Client: The target is a bacterial DUF6881 domain-containing protein: MEYEYLKVEWKHDIEDEPVLLYSELDSHRMELRKVEVYKNGRSDVAEKQRTTGKTKLSIEPLPSLEDIAADSQFIPAEITQREFEAAWNKNGEHE

The starting nanobody, numbered sequentially along its chain, is: QVQLVESGGGLVQAGGSLRLSCTASGYTFSKLVMAWYRQAPGKERELVAAITNNGDTYYADSVKGRFTISRDNTKNTVSLQMDSLKPEDTAVYYCNARRLAEFLTGRPGFWGQGTQVTVSS

Backbone model:
Amino acid sequence: MEYEYLKVEWKHDIEDEPVLLYSELDSHRMELRKVEVYKNGRSDVAEKQRTTGKTKLSIEPLPSLEDIAADSQFIPAEITQREFEAAWNKNGEHE
Amino acid sequence: QVQLVESGGGLVQAGGSLRLSCTASGYTFSKLVMAWYRQAPGKERELVAAITNNGDTYYADSVKGRFTISRDNTKNTVSLQMDSLKPEDTAVYYCNARRLAEFLTGRPGFWGQGTQVTVSS
Repeated sequence: MEYEYLKVEWKHDIEDEPVLLYSELDSHRMELRKVEVYKNGRSDVAEKQRTTGKTKLSIEPLPSLEDIAADSQFIPAEITQREFEAAWNKNGEHE
Repeated sequence: QVQLVESGGGLVQAGGSLRLSCTASGYTFSKLVMAWYRQAPGKERELVAAITNNGDTYYADSVKGRFTISRDNTKNTVSLQMDSLKPEDTAVYYCNARRLAEFLTGRPGFWGQGTQVTVSS
């Protein structure tokens, strides 16, 4: 089974909101893992059995890149599994 | 804030049809992800159908082939056509709207007041 990997940059000035969101998606675009990265460099994660902070998996299929990019606050990009794992493992290294 | 007003609920015989409607205001409607949820007594609120800002649709397995979600961006409405209704479809139906920020962070977004649908045998 091949997963898709997504990165979304979120442009805002809110101190307590993530600035980068990474998602691992199954073939139905359901979120399997998520990383939220904040301005200070800290991260929170979510998966079925483990979450940190206030990060939550979507319970709906994620919108397409085109849907997300329709709002200029967001800059989506398809990424590789390697890039996702780097973001995921950075959180694990700090635990 | 996003405000949602629902209509179209009521009592219907099994096998019948209803059409729910929800009008949104307070945000650019074409940028909202819209959904219908339902909650039966003693159960958790569950997703029924969703429609993205670009019109892509998702349906819970229990309603596929019987329910149709649609949106009209000129009237700022989302609708749920419910056909072949069963007693197990009895619930309060809630309109939901999310801006992309709420969707991407997994947050609940904005809810309507709910409209009761009762399907009698």

Consultant: Every structure and every change in binding described here is predicted rather than measured.

Client: Does leucine in place of the binder's Thr105 reduce binding to the target?

Consultant: No, predicted binding holds. In CDR3, threonine only grazes the target, whereas leucine rests against its Trp10 and Pro18. Meanwhile, the binder's Thr52 and Asn53 lose their hydrogen bonds to target Asp67, which may offset the added packing. The starting design remains the parent sequence.

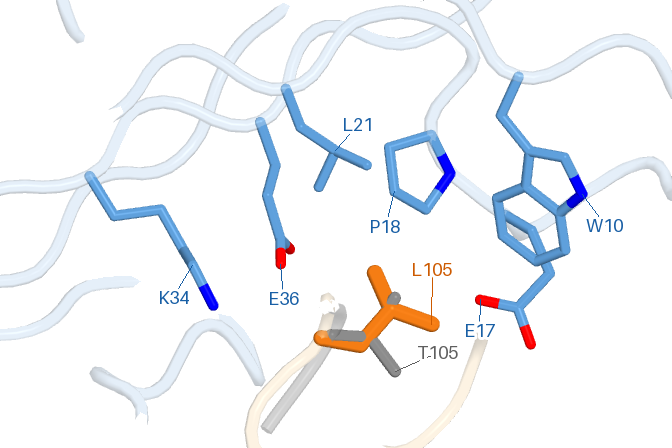
Leucine (orange) in place of binder Thr105 (gray), with target residues in blue, including Trp10, Pro18 and Leu21. Only one of the repeated predictions is pictured each time, with dashes for its possible hydrogen bonds; the text counts only contacts that most of the models share.

Client: What happens to affinity with aspartate in place of the binder's Gly106?

Consultant: Predicted affinity falls, so glycine stays. This CDR3 glycine skims the target's Lys34 and Lys56. Aspartate lies against that Lys56 but forms no salt bridge, while contacts with target Asp67 and Pro61 are lost elsewhere. The loop may need glycine's flexibility.

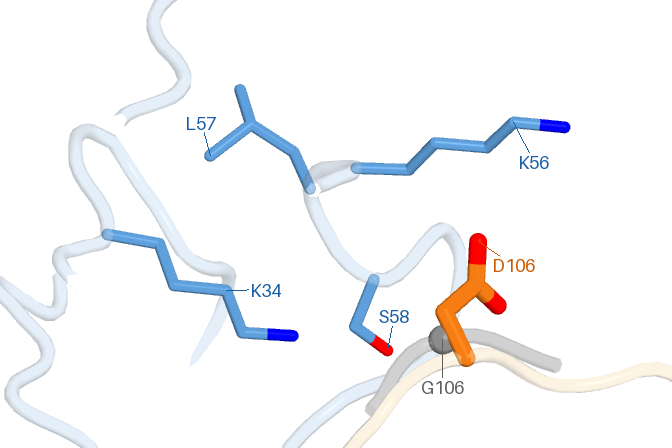
Aspartate in place of binder Gly106, with target Lys34, Lys56, Leu57 and Ser58.

Client: What verdict would you give asparagine in place of the binder's Ala35?

Consultant: Neutral; computed binding is flat. Alanine, in CDR1, has no consistent contact, and asparagine only just reaches target Glu60. The binder's Tyr37 picks up target Ile59, but contacts with target Asp67 and Leu62 drop away. The change is not kept.

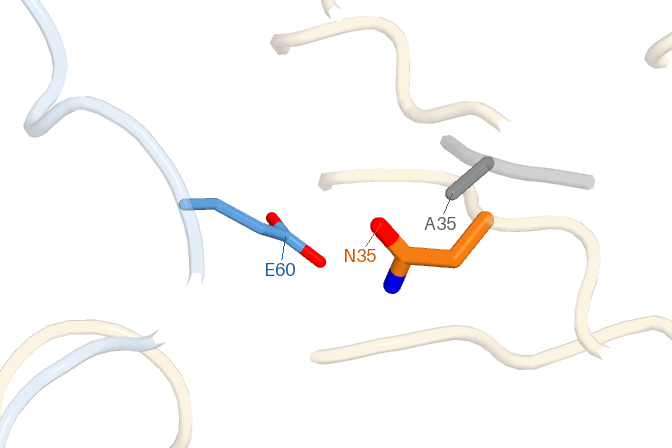
Asparagine in place of binder Ala35, with target Glu60.

Client: Would a variant with tyrosine in place of Arg107 be a stronger or a weaker candidate?

Consultant: Weaker, the predictions suggest. This CDR3 arginine forms a salt bridge with target Glu17, although it also sits near the target's positive Lys54. Tyrosine hydrogen-bonds to that lysine but gives up the bridge, which seems to cost more than relieving the repulsion gains. Arginine stays.

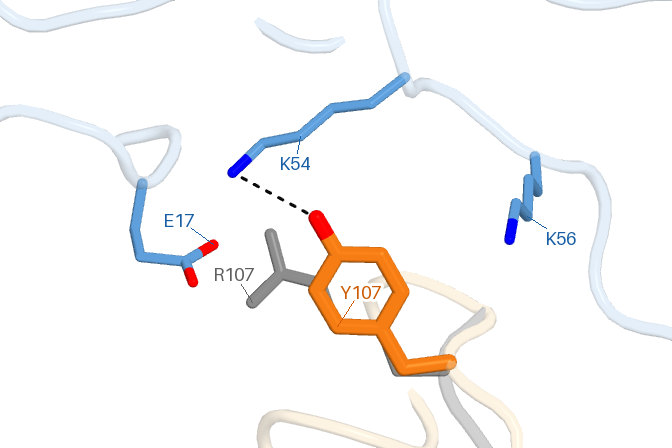
Tyrosine in place of binder Arg107, with target Glu17, Lys54 and Lys56.

Client: Does methionine in place of Tyr58 weaken or strengthen the binder's grip?

Consultant: Neither; the modelled grip is essentially unchanged. Either side chain at this CDR2 position covers target Pro61, suggesting that nonpolar contact is enough without an aromatic ring. Elsewhere a contact with target Ile59 appears and one with its Ile68 goes. The parent sequence keeps tyrosine.

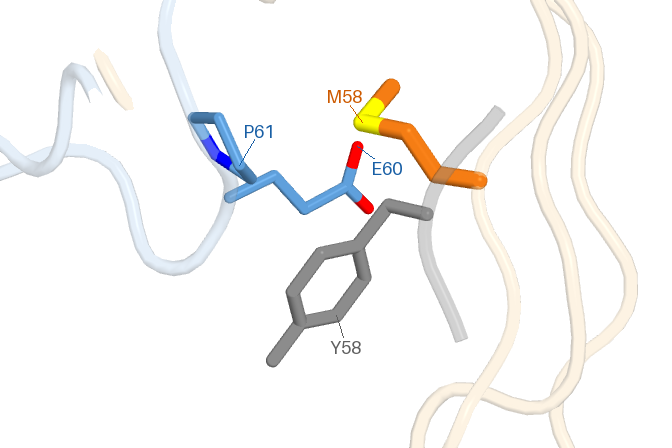
Methionine in place of binder Tyr58, with target Glu60 and Pro61.

Client: Is binding reduced in a variant with leucine in place of Ala35, valine in place of Gly106 and serine in place of Arg107?

Consultant: Yes, predicted binding is reduced, and none is kept. The variant cannot be placed reliably on the target, so its contacts are unknown. Serine cannot reproduce arginine's salt bridge with target Glu17, and valine may restrict CDR3, but the blame cannot be assigned to any single change.

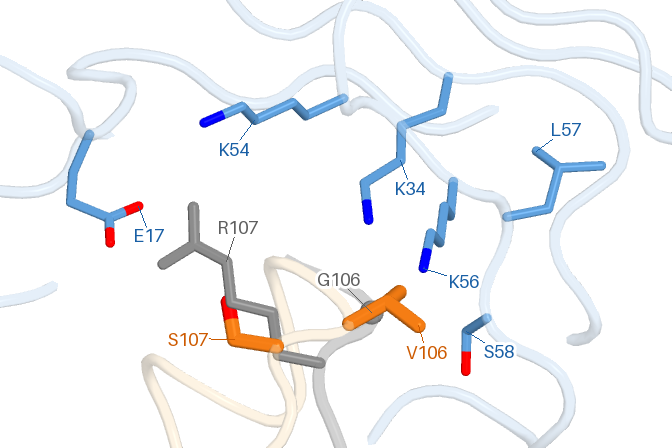
Valine and serine in place of binder Gly106 and Arg107, with target residues including Glu17, Lys34, Lys54 and Lys56.

Client: What happens to affinity with tyrosine in place of the binder's Thr52?

Consultant: Predicted affinity rises. Threonine, in CDR2, touches and hydrogen-bonds to target Asp67. Tyrosine instead lies against the target's Pro61 and Pro63 and hydrogen-bonds to the Pro61 backbone. Aromatic rings pair well with prolines, which probably helps, and the binder's Asp56 also ends up clear of the like-charged Asp67. This becomes the parent sequence.

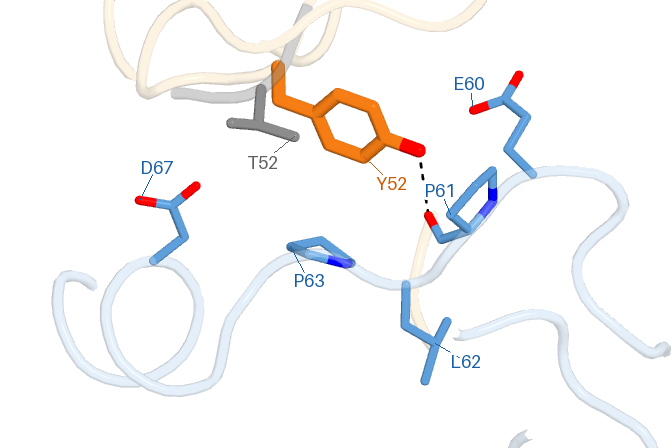
Tyrosine in place of binder Thr52, with target residues including Pro61, Pro63 and Asp67.

Client: What is your verdict on arginine in place of the binder's Asn54?

Consultant: Favourable; computed binding goes up. The CDR2 asparagine hydrogen-bonds to Asp67 on a target helix. Arginine bonds to that residue through its own backbone and adds a salt bridge to the neighbouring Glu66, while the binder's Asn53 regains its bond to the Asp67 backbone. A long, positive side chain appears to suit this acidic patch, and it is carried forward.

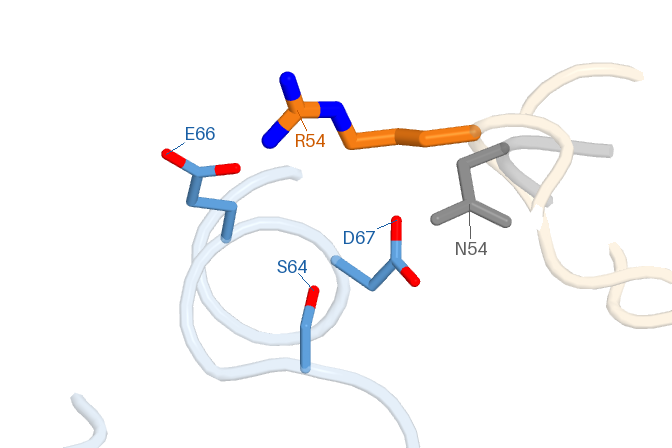
Arginine in place of binder Asn54, with target Ser64, Glu66 and Asp67.

Client: Would a variant with isoleucine in place of Arg99 and leucine in place of Phe103 be stronger or weaker?

Consultant: Stronger, by prediction, and both CDR3 changes join the parent sequence. Neither residue at position 99 holds a lasting contact with the target. Phenylalanine spans the target loop from Glu60 to Pro63, while leucine touches only Leu62 and Pro63. These contacts do not explain the gain, and neither change can be credited alone.

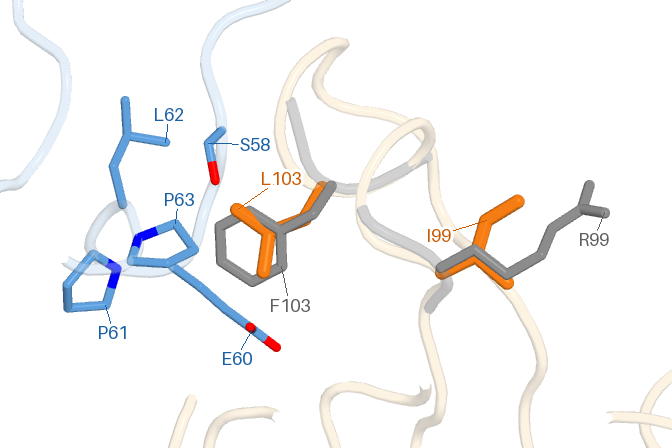
Isoleucine and leucine in place of binder Arg99 and Phe103, with target Ser58 and Glu60 through Pro63.

Client: Take arginine in place of Asp56, lysine in place of Arg98 and tyrosine in place of Ala101. Do they weaken or strengthen the binder's grip?

Consultant: They strengthen the modelled grip, and all are kept. In CDR2, aspartate sits close to the target's negative Asp67; arginine removes that repulsion and hydrogen-bonds to target Ser64. In CDR3, lysine preserves the salt bridge with target Glu60 and packs against it, while tyrosine, like alanine, contacts target Trp10. Better charge matching is a plausible cause, though the gain belongs to the set.

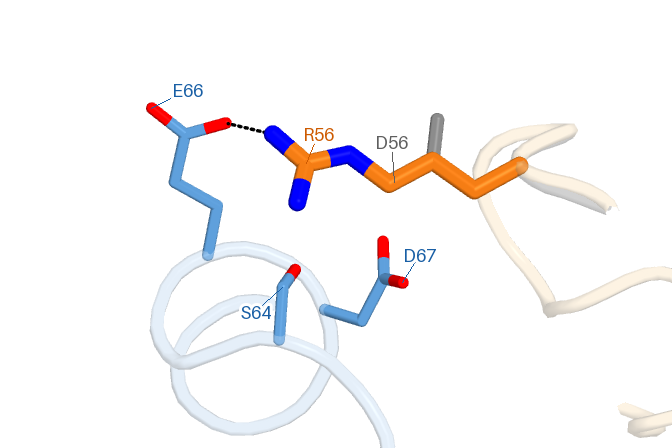
Arginine in place of binder Asp56, with target Ser64, Glu66 and Asp67.

Client: Does putting asparagine back in place of the binder's Arg54 reduce binding?

Consultant: Yes, it reduces predicted binding. Asparagine hydrogen-bonds to target Asp67, but the salt bridge with Glu66 beside it is gone, as are the binder's Asn53 hydrogen bond and its Leu100 contact with target Pro63. The reversal supports the value of a positive charge here, and arginine stays.

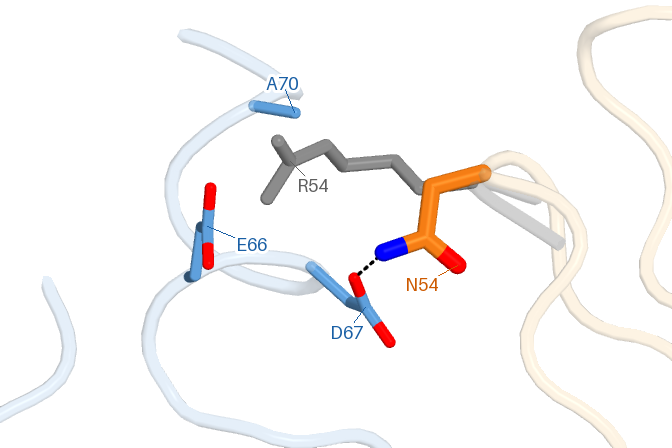
Asparagine in place of binder Arg54, with target Glu66, Asp67 and Ala70.

Client: What happens to affinity when the binder has methionine in place of Leu100 and isoleucine in place of Leu104?

Consultant: Computed affinity holds steady. In CDR3, methionine keeps leucine's contacts with target Pro63, Ile68 and Phe74. Isoleucine keeps the backbone hydrogen bond to target Lys34 and the contact with Phe74, trading the target's Ile68 for Leu21. This hydrophobic patch seems to accept similar side chains, although the binder's Arg54 loses its salt bridge. Both leucines remain.

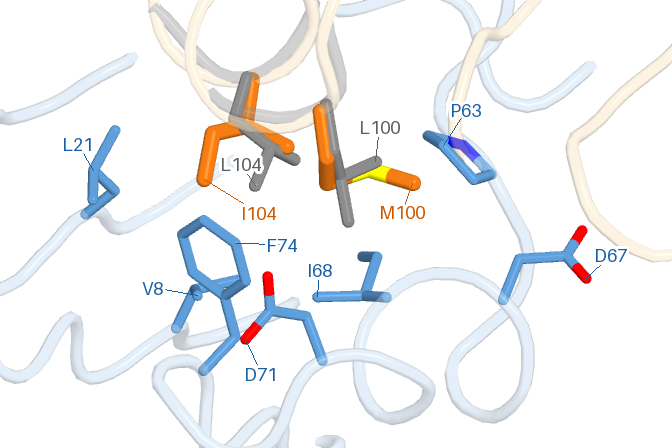
Methionine and isoleucine in place of binder Leu100 and Leu104, with target residues including Leu21, Pro63, Ile68 and Phe74.

Client: How would you judge methionine in place of the binder's Tyr101?

Consultant: Neutral; predicted binding is flat, and tyrosine stays. Both lean on target Trp10, as the original alanine does, so that contact apparently needs no ring. The binder's Leu100 slips off target Ile68 and Phe74 while its Asn53 gains contact with target Asp67, with no evident net effect.

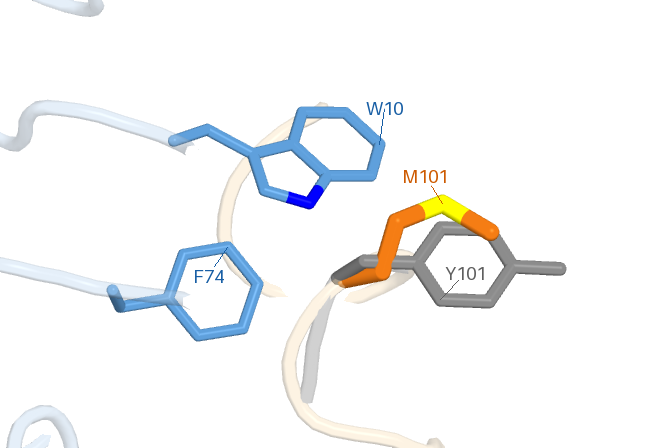
Methionine in place of binder Tyr101, with target Trp10 and Phe74.

Client: Would isoleucine in place of Tyr52, with asparagine in place of Arg56, make a stronger or a weaker binder?

Consultant: A weaker one is expected. Isoleucine touches target Pro63 and Asp67 but cannot supply tyrosine's hydrogen bond to the Pro61 backbone. Asparagine bonds to target Asp67 instead of Ser64, and a positive charge near the acidic helix is lost. Either change could be responsible, and neither is kept.

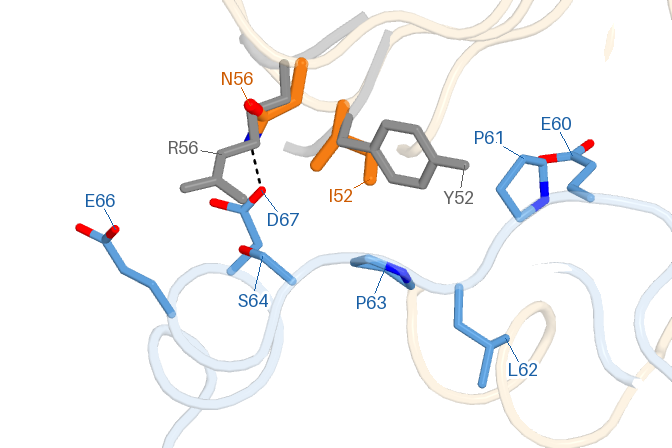
Isoleucine and asparagine in place of binder Tyr52 and Arg56, with target residues including Pro61, Pro63, Ser64 and Asp67.

Client: Does histidine in place of Tyr52 weaken or strengthen the binder's grip?

Consultant: It weakens the predicted grip. Histidine retains both the bond to the target's Pro61 backbone and the contact with Pro63, so its own contacts leave the drop unexplained. The binder's Leu100 loses target Pro63, and its Leu103 shifts from target Leu62 to Glu60. Perhaps the larger tyrosine ring supports the surrounding packing better. It stays in the parent sequence.

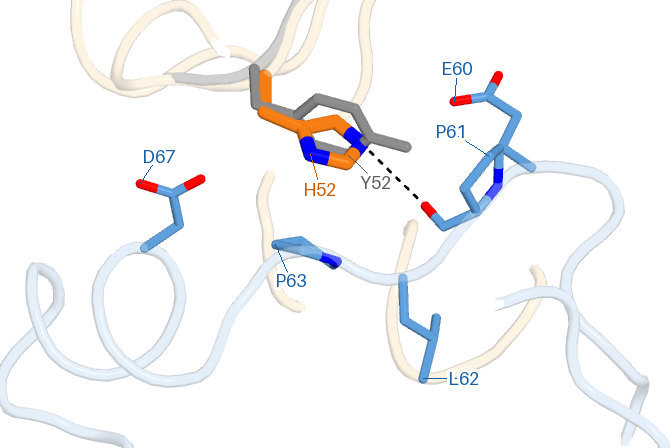
Histidine in place of binder Tyr52, with target Glu60 through Pro63 and Asp67.

Client: Is binding reduced in a variant with leucine in place of Arg54, leucine in place of Tyr58 and serine in place of Thr105?

Consultant: Yes, predicted binding drops sharply. Leucine at 54 lies along target Glu66, Asp67 and Ala70 but cannot form the salt bridge. Leucine at 58 still covers target Pro61, and serine, like threonine, hardly engages. The binder's framework Leu47 also loses target Glu60. The missing charge is a likely contributor, though it is not isolated here. The parent sequence stands.

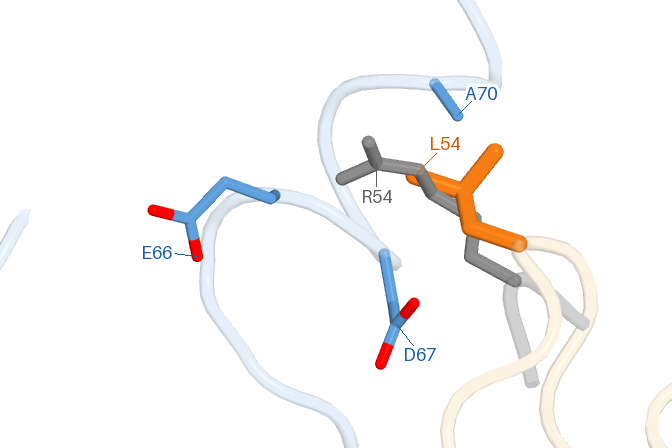
Leucine in place of binder Arg54, with target Glu66, Asp67 and Ala70.

Client: What happens to affinity when the binder carries arginine in place of Tyr52, leucine in place of Arg56 and arginine in place of Leu100?

Consultant: Computed affinity falls steeply, and the variant is dropped. No dependable bound arrangement emerges, so I can only reason from the parent sequence. The changes remove the ring against target Pro63 and the side chain bonding to target Ser64, and put a charge where leucine meets the target's hydrophobic Ile68 and Phe74. Any of these could hurt.

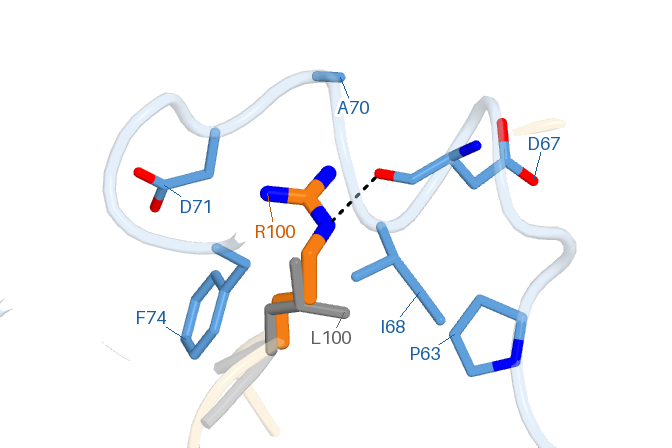
Arginine in place of binder Leu100, with target residues including Pro63, Ile68 and Phe74.

Client: What verdict would you give valine in place of the binder's Ala35?

Consultant: Neutral; modelled binding is level. Alanine now brushes target Glu60, and valine makes fuller contact with it. The binder's Leu103 gains a backbone hydrogen bond to target Ser58, and its Asn53 settles against target Asp67. The extra contacts bring no clear benefit, so alanine stays.

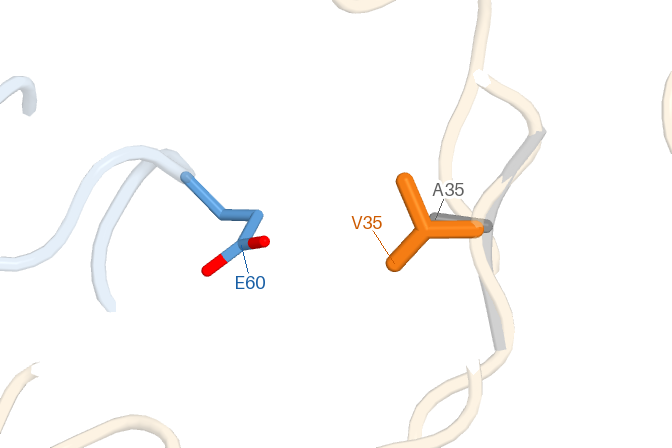
Valine in place of binder Ala35, with target Glu60.

Client: Would a variant with glycine in place of Leu104 be a stronger or a weaker candidate?

Consultant: Far weaker, according to the predictions. Leucine nestles against target Ile68 and Phe74 while its backbone hydrogen-bonds to target Lys34. With glycine, the binder's placement becomes uncertain. Removing the side chain probably takes away a hydrophobic anchor and loosens CDR3. Leucine is retained.

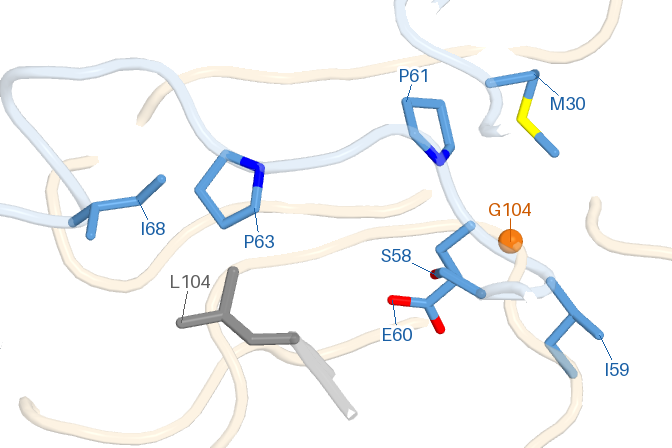
Glycine in place of binder Leu104, overlaid on the parent sequence's pose, with target residues including Ile59, Pro63 and Ile68.

Client: Which design comes out best overall?

Consultant: The one carrying Tyr52, Arg54, Arg56, Lys98, Ile99, Tyr101 and Leu103. It is predicted to bind far better than the start, with a confidently modelled interface: QVQLVESGGGLVQAGGSLRLSCTASGYTFSKLVMAWYRQAPGKERELVAAIYNRGRTYYADSVKGRFTISRDNTKNTVSLQMDSLKPEDTAVYYCNAKILYELLTGRPGFWGQGTQVTVSS

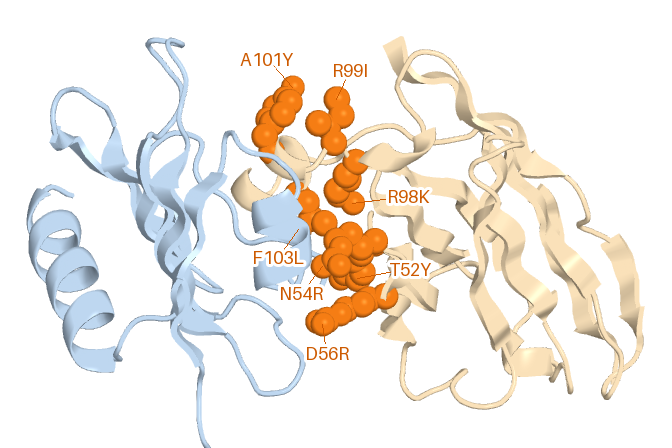
The final complex, with the target pale blue, the binder pale orange and side chains that differ from the start as orange spheres.

Client: What does this target want from a binder?

Consultant: In CDR2, the predictions favour tyrosine at 52 against the target's Pro61 and Pro63, and arginine at 54 facing its acidic helix. Both have support from single changes. Arginine at 56 fits the same charge pattern but improves the design only as part of a group, as do Lys98, Ile99, Tyr101 and Leu103.

In CDR3, they favour hydrophobic side chains at 100, 103 and 104 over the target's Leu62, Pro63, Ile68 and Phe74, and positive ones at 98 and 107 for its Glu60 and Glu17. The binder's framework Tyr37 and Leu47 also meet Glu60. Binder positions 35, 58, 101 and 105 tolerate the single changes tried, without gain.

The predictions argue against stripping the side chain from binder position 104, putting aspartate at 106, exchanging Tyr52 for histidine, or giving up the arginine at 54 or 107.